Changing a minibinder against a Pseudomonadota hydrolase

The target is a hydrolase from Pseudomonadota, possibly a single domain of it: MTDPRRLLVIEEARGWLGTPYHHMGRVKGAGTDCLMMLAEIYEAADVVPEIEVPFYSPDWHLHRDAERYLEGMMQYACEIEGPPQPGDIALFKFGRCFAHGAIVIEWPRVIHAWYNAGVLYADATQPQLTGRPVRFFDPFV

The starting minibinder, which is the first reference: QPSEEEIELLRKMVEAEDNEDRKRFREVAIEYAELTGILEMPPTLDNALAHVSYIVADFMDELEKQ

Modelled complex:
Amino acid sequence: MTDPRRLLVIEEARGWLGTPYHHMGRVKGAGTDCLMMLAEIYEAADVVPEIEVPFYSPDWHLHRDAERYLEGMMQYACEIEGPPQPGDIALFKFGRCFAHGAIVIEWPRVIHAWYNAGVLYADATQPQLTGRPVRFFDPFV
Amino acid sequence: QPSEEEIELLRKMVEAEDNEDRKRFREVAIEYAELTGILEMPPTLDNALAHVSYIVADFMDELEKQ
Repeated sequence: MTDPRRLLVIEEARGWLGTPYHHMGRVKGAGTDCLMMLAEIYEAADVVPEIEVPFYSPDWHLHRDAERYLEGMMQYACEIEGPPQPGDIALFKFGRCFAHGAIVIEWPRVIHAWYNAGVLYADATQPQLTGRPVRFFDPFV
Repeated sequence: QPSEEEIELLRKMVEAEDNEDRKRFREVAIEYAELTGILEMPPTLDNALAHVSYIVADFMDELEKQ
């Protein structure tokens, strides 16, 4: 790891484990979705400023306008063509859009929020992530 | 494994997405969640709609394989 904030992001993400899934929730231990979890974790590690996110529907990740919102939020990051490092963002394609976000712990191991489980570890080589196109972003540039 | 009625609703949601008809998508998603019992599983409508959206995503992925 070249940026010391990568360790802070990973430790913060581990603190979110077990947080229940709630649409637009931003409260560790009480409720979050995949977008708000990312925003809160990177904000807590001083990687990004406080971001005010407008309302979005629970099915947002499926729609192209949500992908455009994500692109605006990712303005602080650089897309990676090589293997991801701990603390990088992974965006998985579900259906048509790269809008399901996760934090890379040690690829293929990630932390993400899942609608039926809350915040948990997942393995990108296992269901429900395996075989999906994925894009990686370095937010520490 | 999905019923004919389930497949019909999934196709309607894909069609609504193709037409960028968010209102129609939501109406059909609620109908799908009622049909499949998803409204009874998570405690909130928002969780049910998130669940349905991932089912639709998988359906879209299956269609693309053909």

All structures and outcomes here are computed rather than measured, so every statement about binding is a prediction.

1. Q: What happens when the binder's third helix changes from A to G at position 57?

A: Predicted affinity falls. In the reference, A57 rests against the target's F94, but the mutant cannot be placed on the target with confidence. Glycine removes the methyl group and makes a helix more flexible, and either effect could be responsible. The starting design remains the reference.

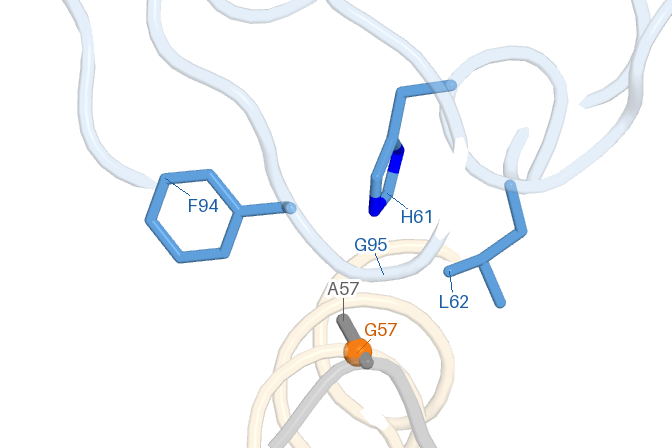
A to G at position 57 near the target's H61, L62, F94 and G95, with the old side chain gray, the new one orange and target residues blue. Only one of the repeated predictions is pictured each time, with dashes for its possible hydrogen bonds; only those that persist from model to model count as bonds in the text.

2. Q: How does the binder respond to R to E at position 22, in its second helix?

A: The mutant is expected to be a weaker binder, and the change is dropped. R22 hydrogen bonds to the target's S57 and H63, lies against H63 and forms a salt bridge with D65. No reliable complex emerges for E22. Reversing the charge probably turns the attraction to D65 into repulsion.

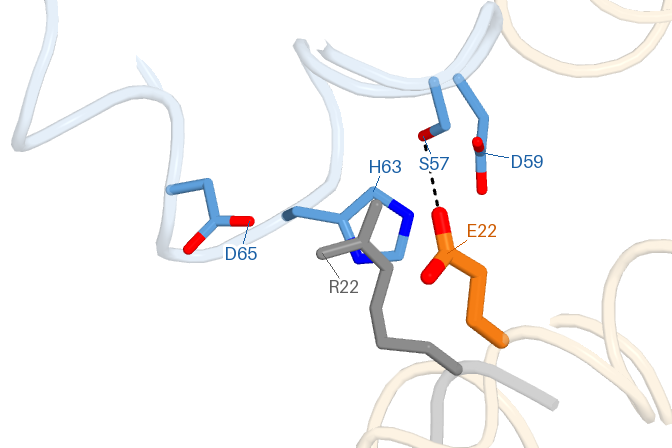
R to E at position 22, with the target's S57, D59, H63 and D65.

3. Q: What does A to H at position 57 do?

A: Predicted affinity falls sharply, so alanine stays. The small A57 side chain fits against the target's F94, whereas the histidine mutant has no dependable binding geometry. A bulky, polar ring may be too much for a spot where the helix lies close to the target.

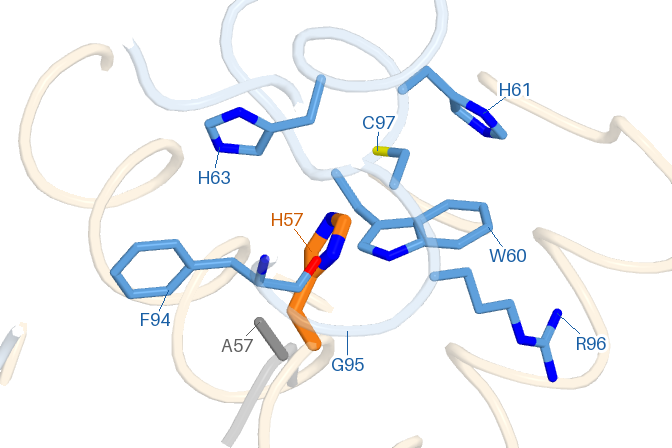
A to H at position 57, with target residues including H61, F94, G95 and R96.

4. Q: And A to F at position 57?

A: This mutant is expected to be a weaker binder and is set aside. Phenylalanine could in principle stack with the target's F94, which alanine touches, but the model cannot settle on a complex. Alongside the glycine and histidine results, this suggests room for a methyl group and little more.

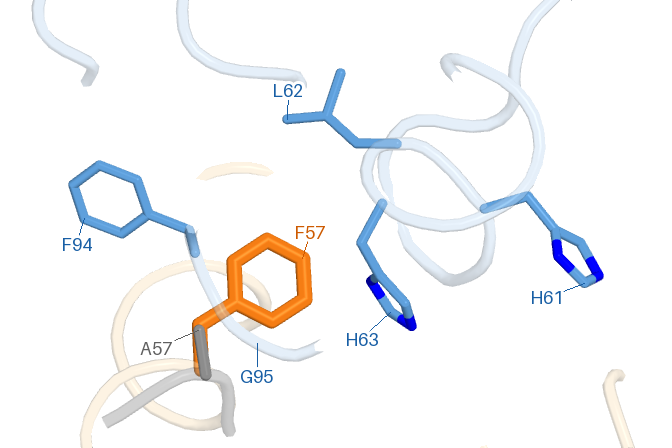
A to F at position 57, with the target's H61, L62, H63, F94 and G95.

5. Q: What follows from F to Y at position 25, in the second helix?

A: Predicted affinity rises, and this mutant becomes the reference. F25 lies against the target's D59, L62 and H63, while Y25 keeps only the contacts with D59 and L62. Tyrosine preserves the aromatic ring, and its hydroxyl may suit a partly polar surface. No new hydrogen bond appears, however, so the contacts do not explain the gain.

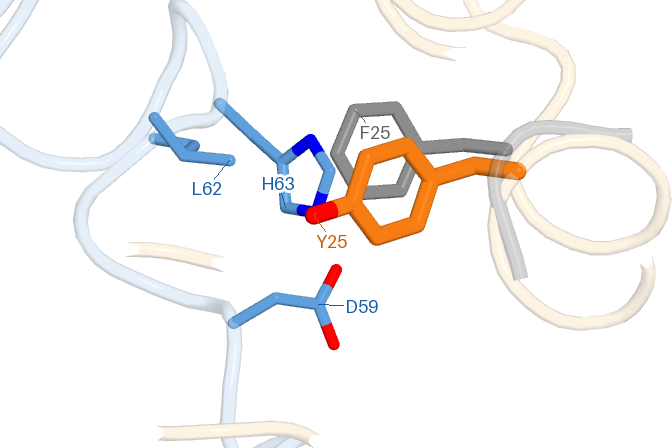
F to Y at position 25, with the target's D59, L62 and H63.

6. Q: How does E to D at position 17, in the first helix, turn out?

A: A weaker binder is expected, so the reference keeps glutamate. E17 touches the target's H63 and hydrogen bonds to it. D17, one carbon shorter, loses both interactions and forms a salt bridge with the target's R96. The new pairing apparently does not make up for losing H63, which suggests that reach matters as well as charge.

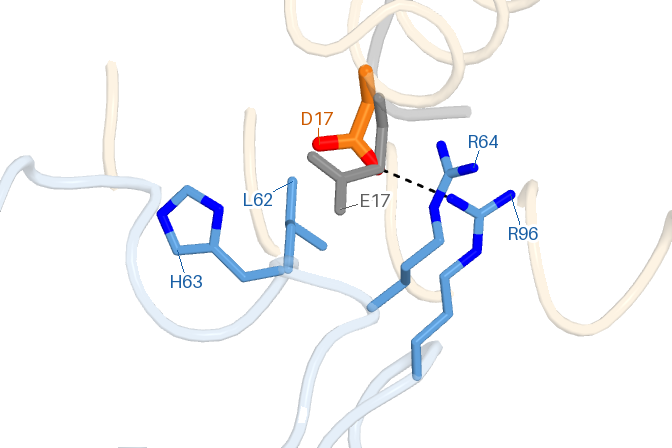
E to D at position 17, with the target's L62, H63, R64 and R96.

7. Q: What is the effect of M to H at position 60, in the third helix?

A: Predicted affinity falls, and methionine is retained. M60 nestles against the target's L62, G95 and R96. Histidine only grazes G95 and R96 and loses L62, and the binder's S53 also stops packing against the target's H61. A flexible, nonpolar chain probably follows this surface better than a rigid, polar ring.

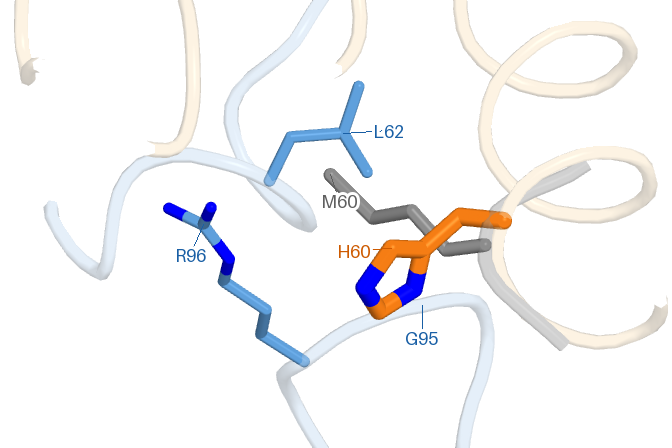
M to H at position 60, with the target's L62, G95 and R96.

8. Q: What comes of D to M at position 58, on the same helix?

A: The mutant is expected to be a much stronger binder and takes over as the reference. D58 forms a salt bridge with the target's R132. Methionine gives that up and only brushes the target's F94, W114, Y115 and R132. Such light contacts hardly explain so large a gain. Possibly it helps to remove a charge beside these aromatic residues, and methionine also favors a helix more than aspartate does.

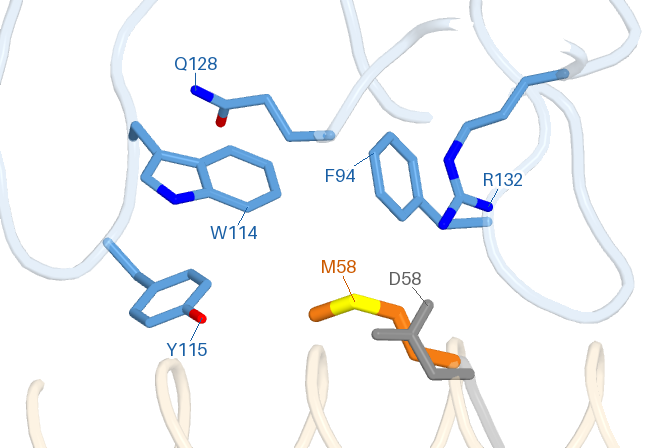
D to M at position 58, with the target's F94, W114, Y115, Q128 and R132.

9. Q: How does the binder fare with S to I at position 53, in the third helix?

A: Predicted affinity falls steeply, and the change is discarded. S53 sits against the target's D59, H61 and L62 and hydrogen bonds to H61. With isoleucine, the binder's placement becomes uncertain. The larger, branched side chain has no hydroxyl to offer and likely crowds a snug site.

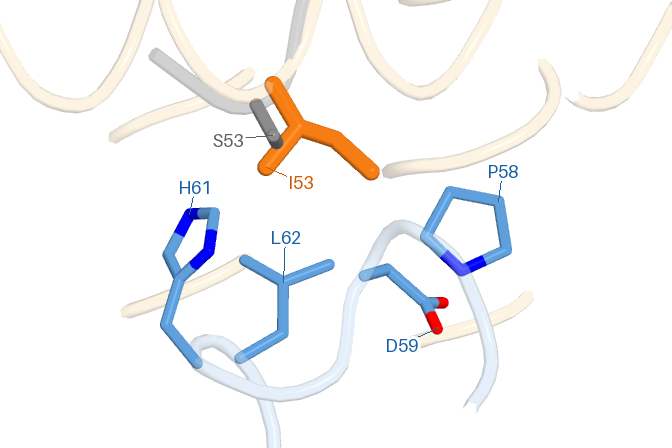
S to I at position 53, with the target's P58, D59, H61 and L62.

10. Q: What about L to E at position 49, one helical turn earlier?

A: This mutant is expected to be a far weaker binder, so leucine stays. L49 makes a nonpolar contact with the ring of the target's P58, while E49 yields no trustworthy complex. A carboxylate is probably a poor partner for proline, and it may also be repelled by the target's neighboring D59.

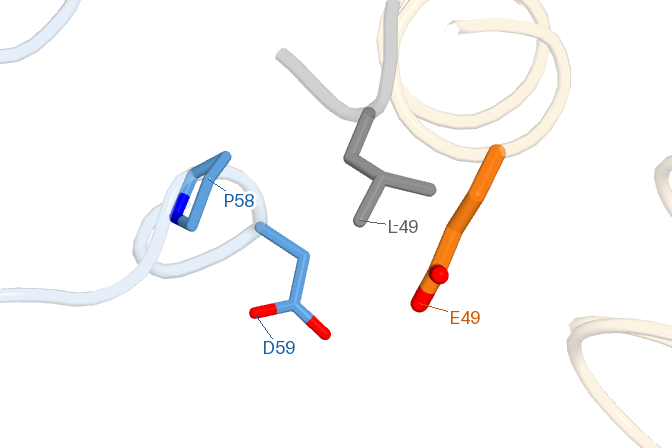
L to E at position 49, with the target's P58 and D59.

11. Q: What results from N to D at position 47, near the start of the third helix?

A: Predicted affinity rises, making this mutant the new reference. N47 touches the target's Y21 and hydrogen bonds to the backbone of Y21 and H23. D47 keeps the H23 backbone bond but trades Y21 for the target's H22, which it both touches and hydrogen bonds to. A carboxylate is a good hydrogen bond acceptor and may suit this histidine-bearing loop better than an amide.

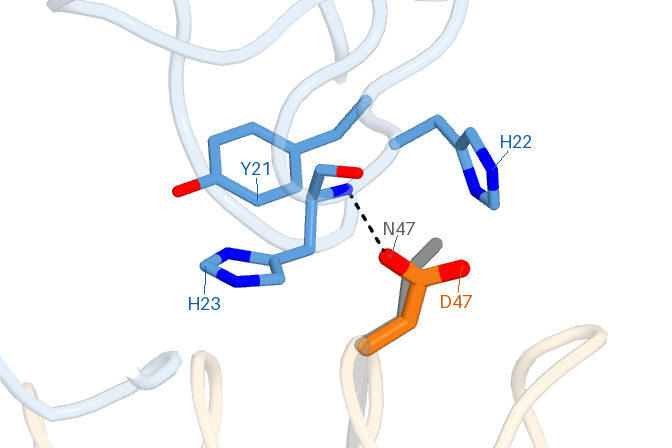
N to D at position 47, with the target's Y21, H22 and H23.

12. Q: What does A to F at position 57 do now that the reference carries Y25, M58 and D47?

A: Predicted affinity falls, this time by a wide margin, and alanine is kept. A57 still meets the target's F94, and the phenylalanine mutant again cannot be positioned reliably. The changes elsewhere do not seem to have made room for a ring.

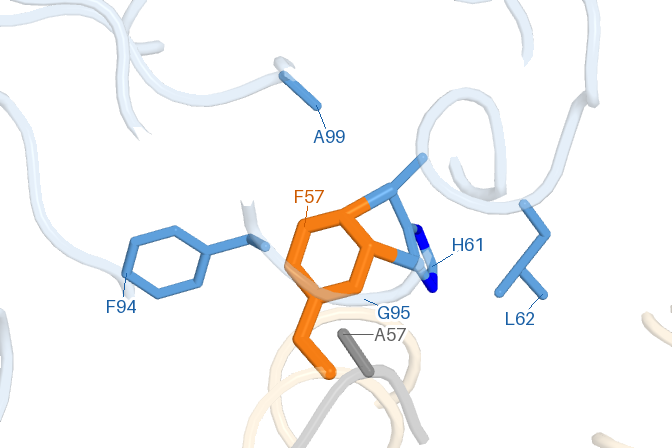
A to F at position 57, with the target's H61, L62, F94, G95 and A99.

13. Q: What happens with Y to E at position 54, in the middle of the third helix?

A: A much weaker binder is expected, and the reference stands. Y54 lies among the target's H61, F94, H100, W114 and Y115 and hydrogen bonds to H100. The model finds no convincing arrangement for the glutamate mutant. Glutamate presumably cannot fill this ring-lined pocket, and burying its charge there would be costly.

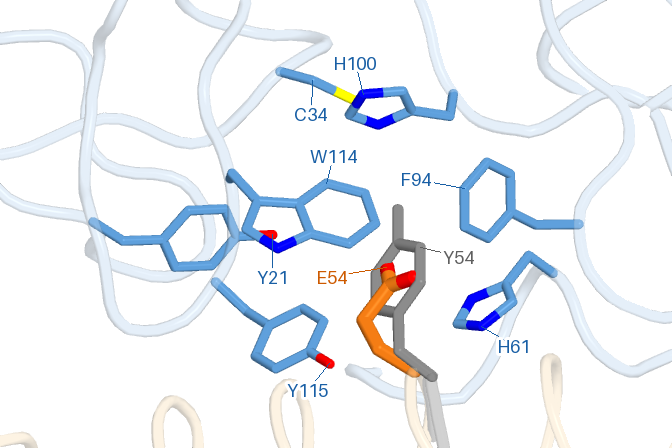
Y to E at position 54, with target residues including H61, F94, H100, W114 and Y115.

14. Q: How does D to T at position 47 compare with the reference?

A: Predicted affinity falls a long way, so aspartate stays. T47 still bonds to the backbone of the target's H23 and touches Y21 and H22, but it lacks the hydrogen bond D47 makes to H22. Elsewhere, the binder's A50 shifts from the target's Y21 to P58, and the binder's E17 meets L62 while nearing the like-charged D59. Asparagine also lacks the H22 bond, so that bond or the negative charge may be what favors aspartate.

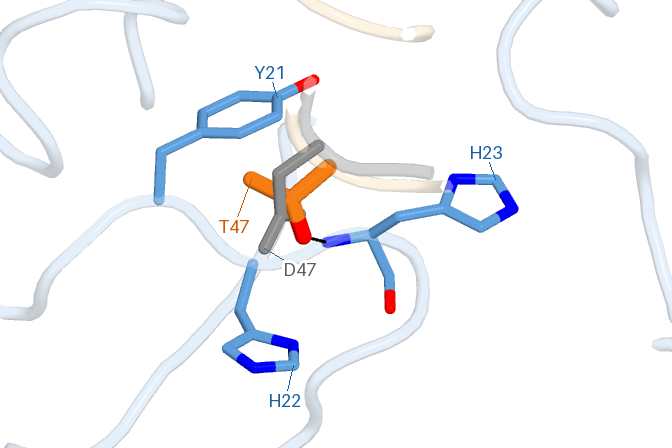
D to T at position 47, with the target's Y21, H22 and H23.

15. Q: What is the outcome of M to Y at position 58?

A: The mutant is expected to be a weaker binder and is not carried forward. In the current reference, M58 skims the target's F94, Y115, Q128 and R132. Tyrosine presses more firmly on F94 and R132, but the binder's E17 also ends up near the target's negative D59. Closer contact is no guarantee of a gain, and this site may prefer a side chain that is both uncharged and flexible.

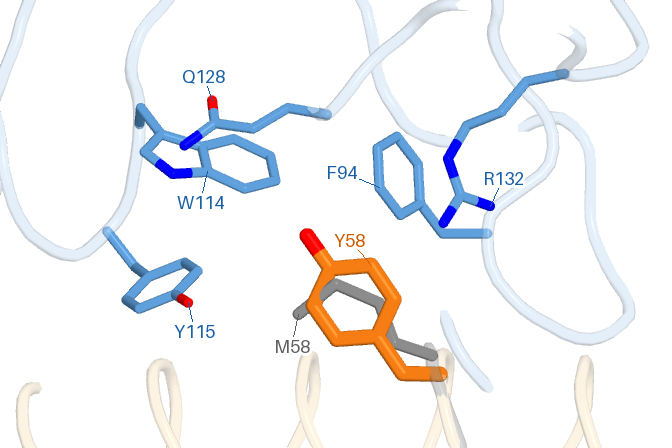
M to Y at position 58, with the target's F94, W114, Y115, Q128 and R132.

16. Q: How does Y to R at position 25 work out?

A: Predicted affinity falls heavily, and tyrosine is retained. Y25 rests on the target's D59 and L62. Arginine might in principle pair with D59, yet the mutant gives no credible complex. Phenylalanine and tyrosine both sit against L62, which suggests that an aromatic surface matters more here than a complementary charge.

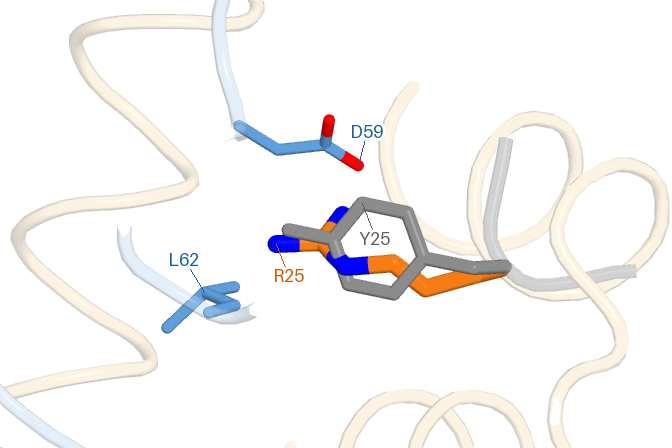
Y to R at position 25, with the target's D59 and L62.

17. Q: What does A to V at position 50, in the third helix, bring?

A: Predicted affinity is about the same, so the reference keeps alanine. A50 touches the target's Y21, and valine adds H23 and P58. The binder's M58 also gains contact with the target's W114, and its E17 with L62. However, E17 approaches the target's like-charged D59, and the binder's R22 loses its salt bridge with D65. These gains and losses may cancel.

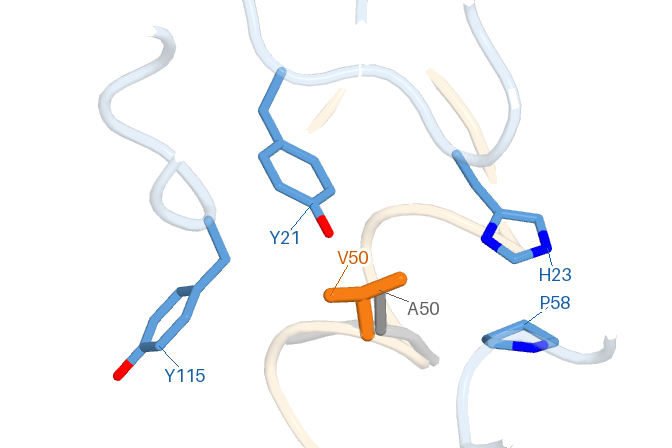
A to V at position 50, with the target's Y21, H23, P58 and Y115.

18. Q: And A to P at position 50?

A: This mutant is expected to be a much weaker binder, and the change is dropped. Whereas A50 lies against the target's Y21, the proline mutant has no well-defined place on the target. Since valine is tolerated, size is an unlikely cause. Proline lacks a backbone amide hydrogen and probably distorts the helix that carries much of the interface.

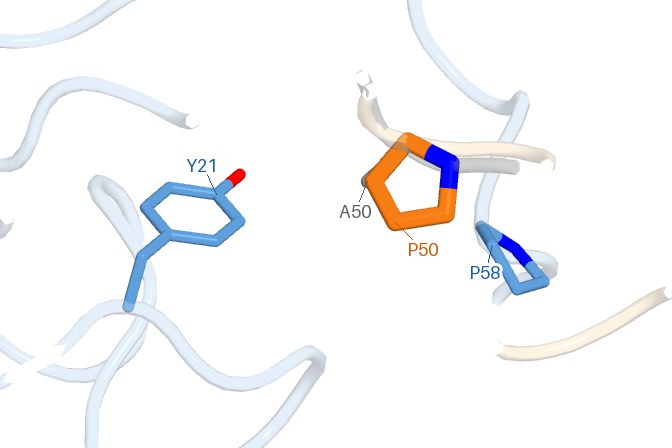
A to P at position 50, with the target's Y21 and P58.

The best design overall is mutant 11, which combines F to Y at position 25, D to M at position 58 and N to D at position 47. Its complex is modeled with confidence, and it is expected to be a much stronger binder than the starting design.

Its sequence is: QPSEEEIELLRKMVEAEDNEDRKRYREVAIEYAELTGILEMPPTLDDALAHVSYIVAMFMDELEKQ

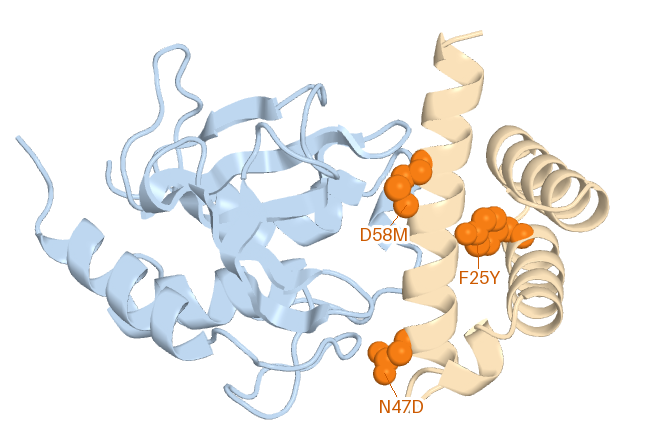
The whole final complex, with the target pale blue, the binder pale orange and the side chains that differ from the start as orange spheres.

What does this target want from a binder? The predictions favor an intact third helix that sets Y54 into the pocket formed by the target's H61, F94, H100, W114 and Y115. Around it, the binder does best with small residues where the fit looks tight: serine at 53 to bond with the target's H61, and alanine at 57 against F94. Position 50 accepts alanine or valine. Nonpolar chains are favored at 49, against the target's P58, and at 60, against L62, G95 and R96. Flexible methionine is preferred at 58, and aspartate at 47 for the target's H22 and H23.

From the other helices, the predictions favor tyrosine at 25 over the target's D59 and L62, glutamate at 17 to reach H63, and arginine at 22 for H63 and D65. The binder's D18 and D61 also form salt bridges with the target's R96 and R132, though their worth is untested.

The predictions disfavor the charged replacements tried at 25, 49 and 54, charge reversal at 22, added bulk at 53 or 57, and rings at 58 or 60. They also count against a shorter acid at 17, threonine at 47, proline at 50 and glycine at 57.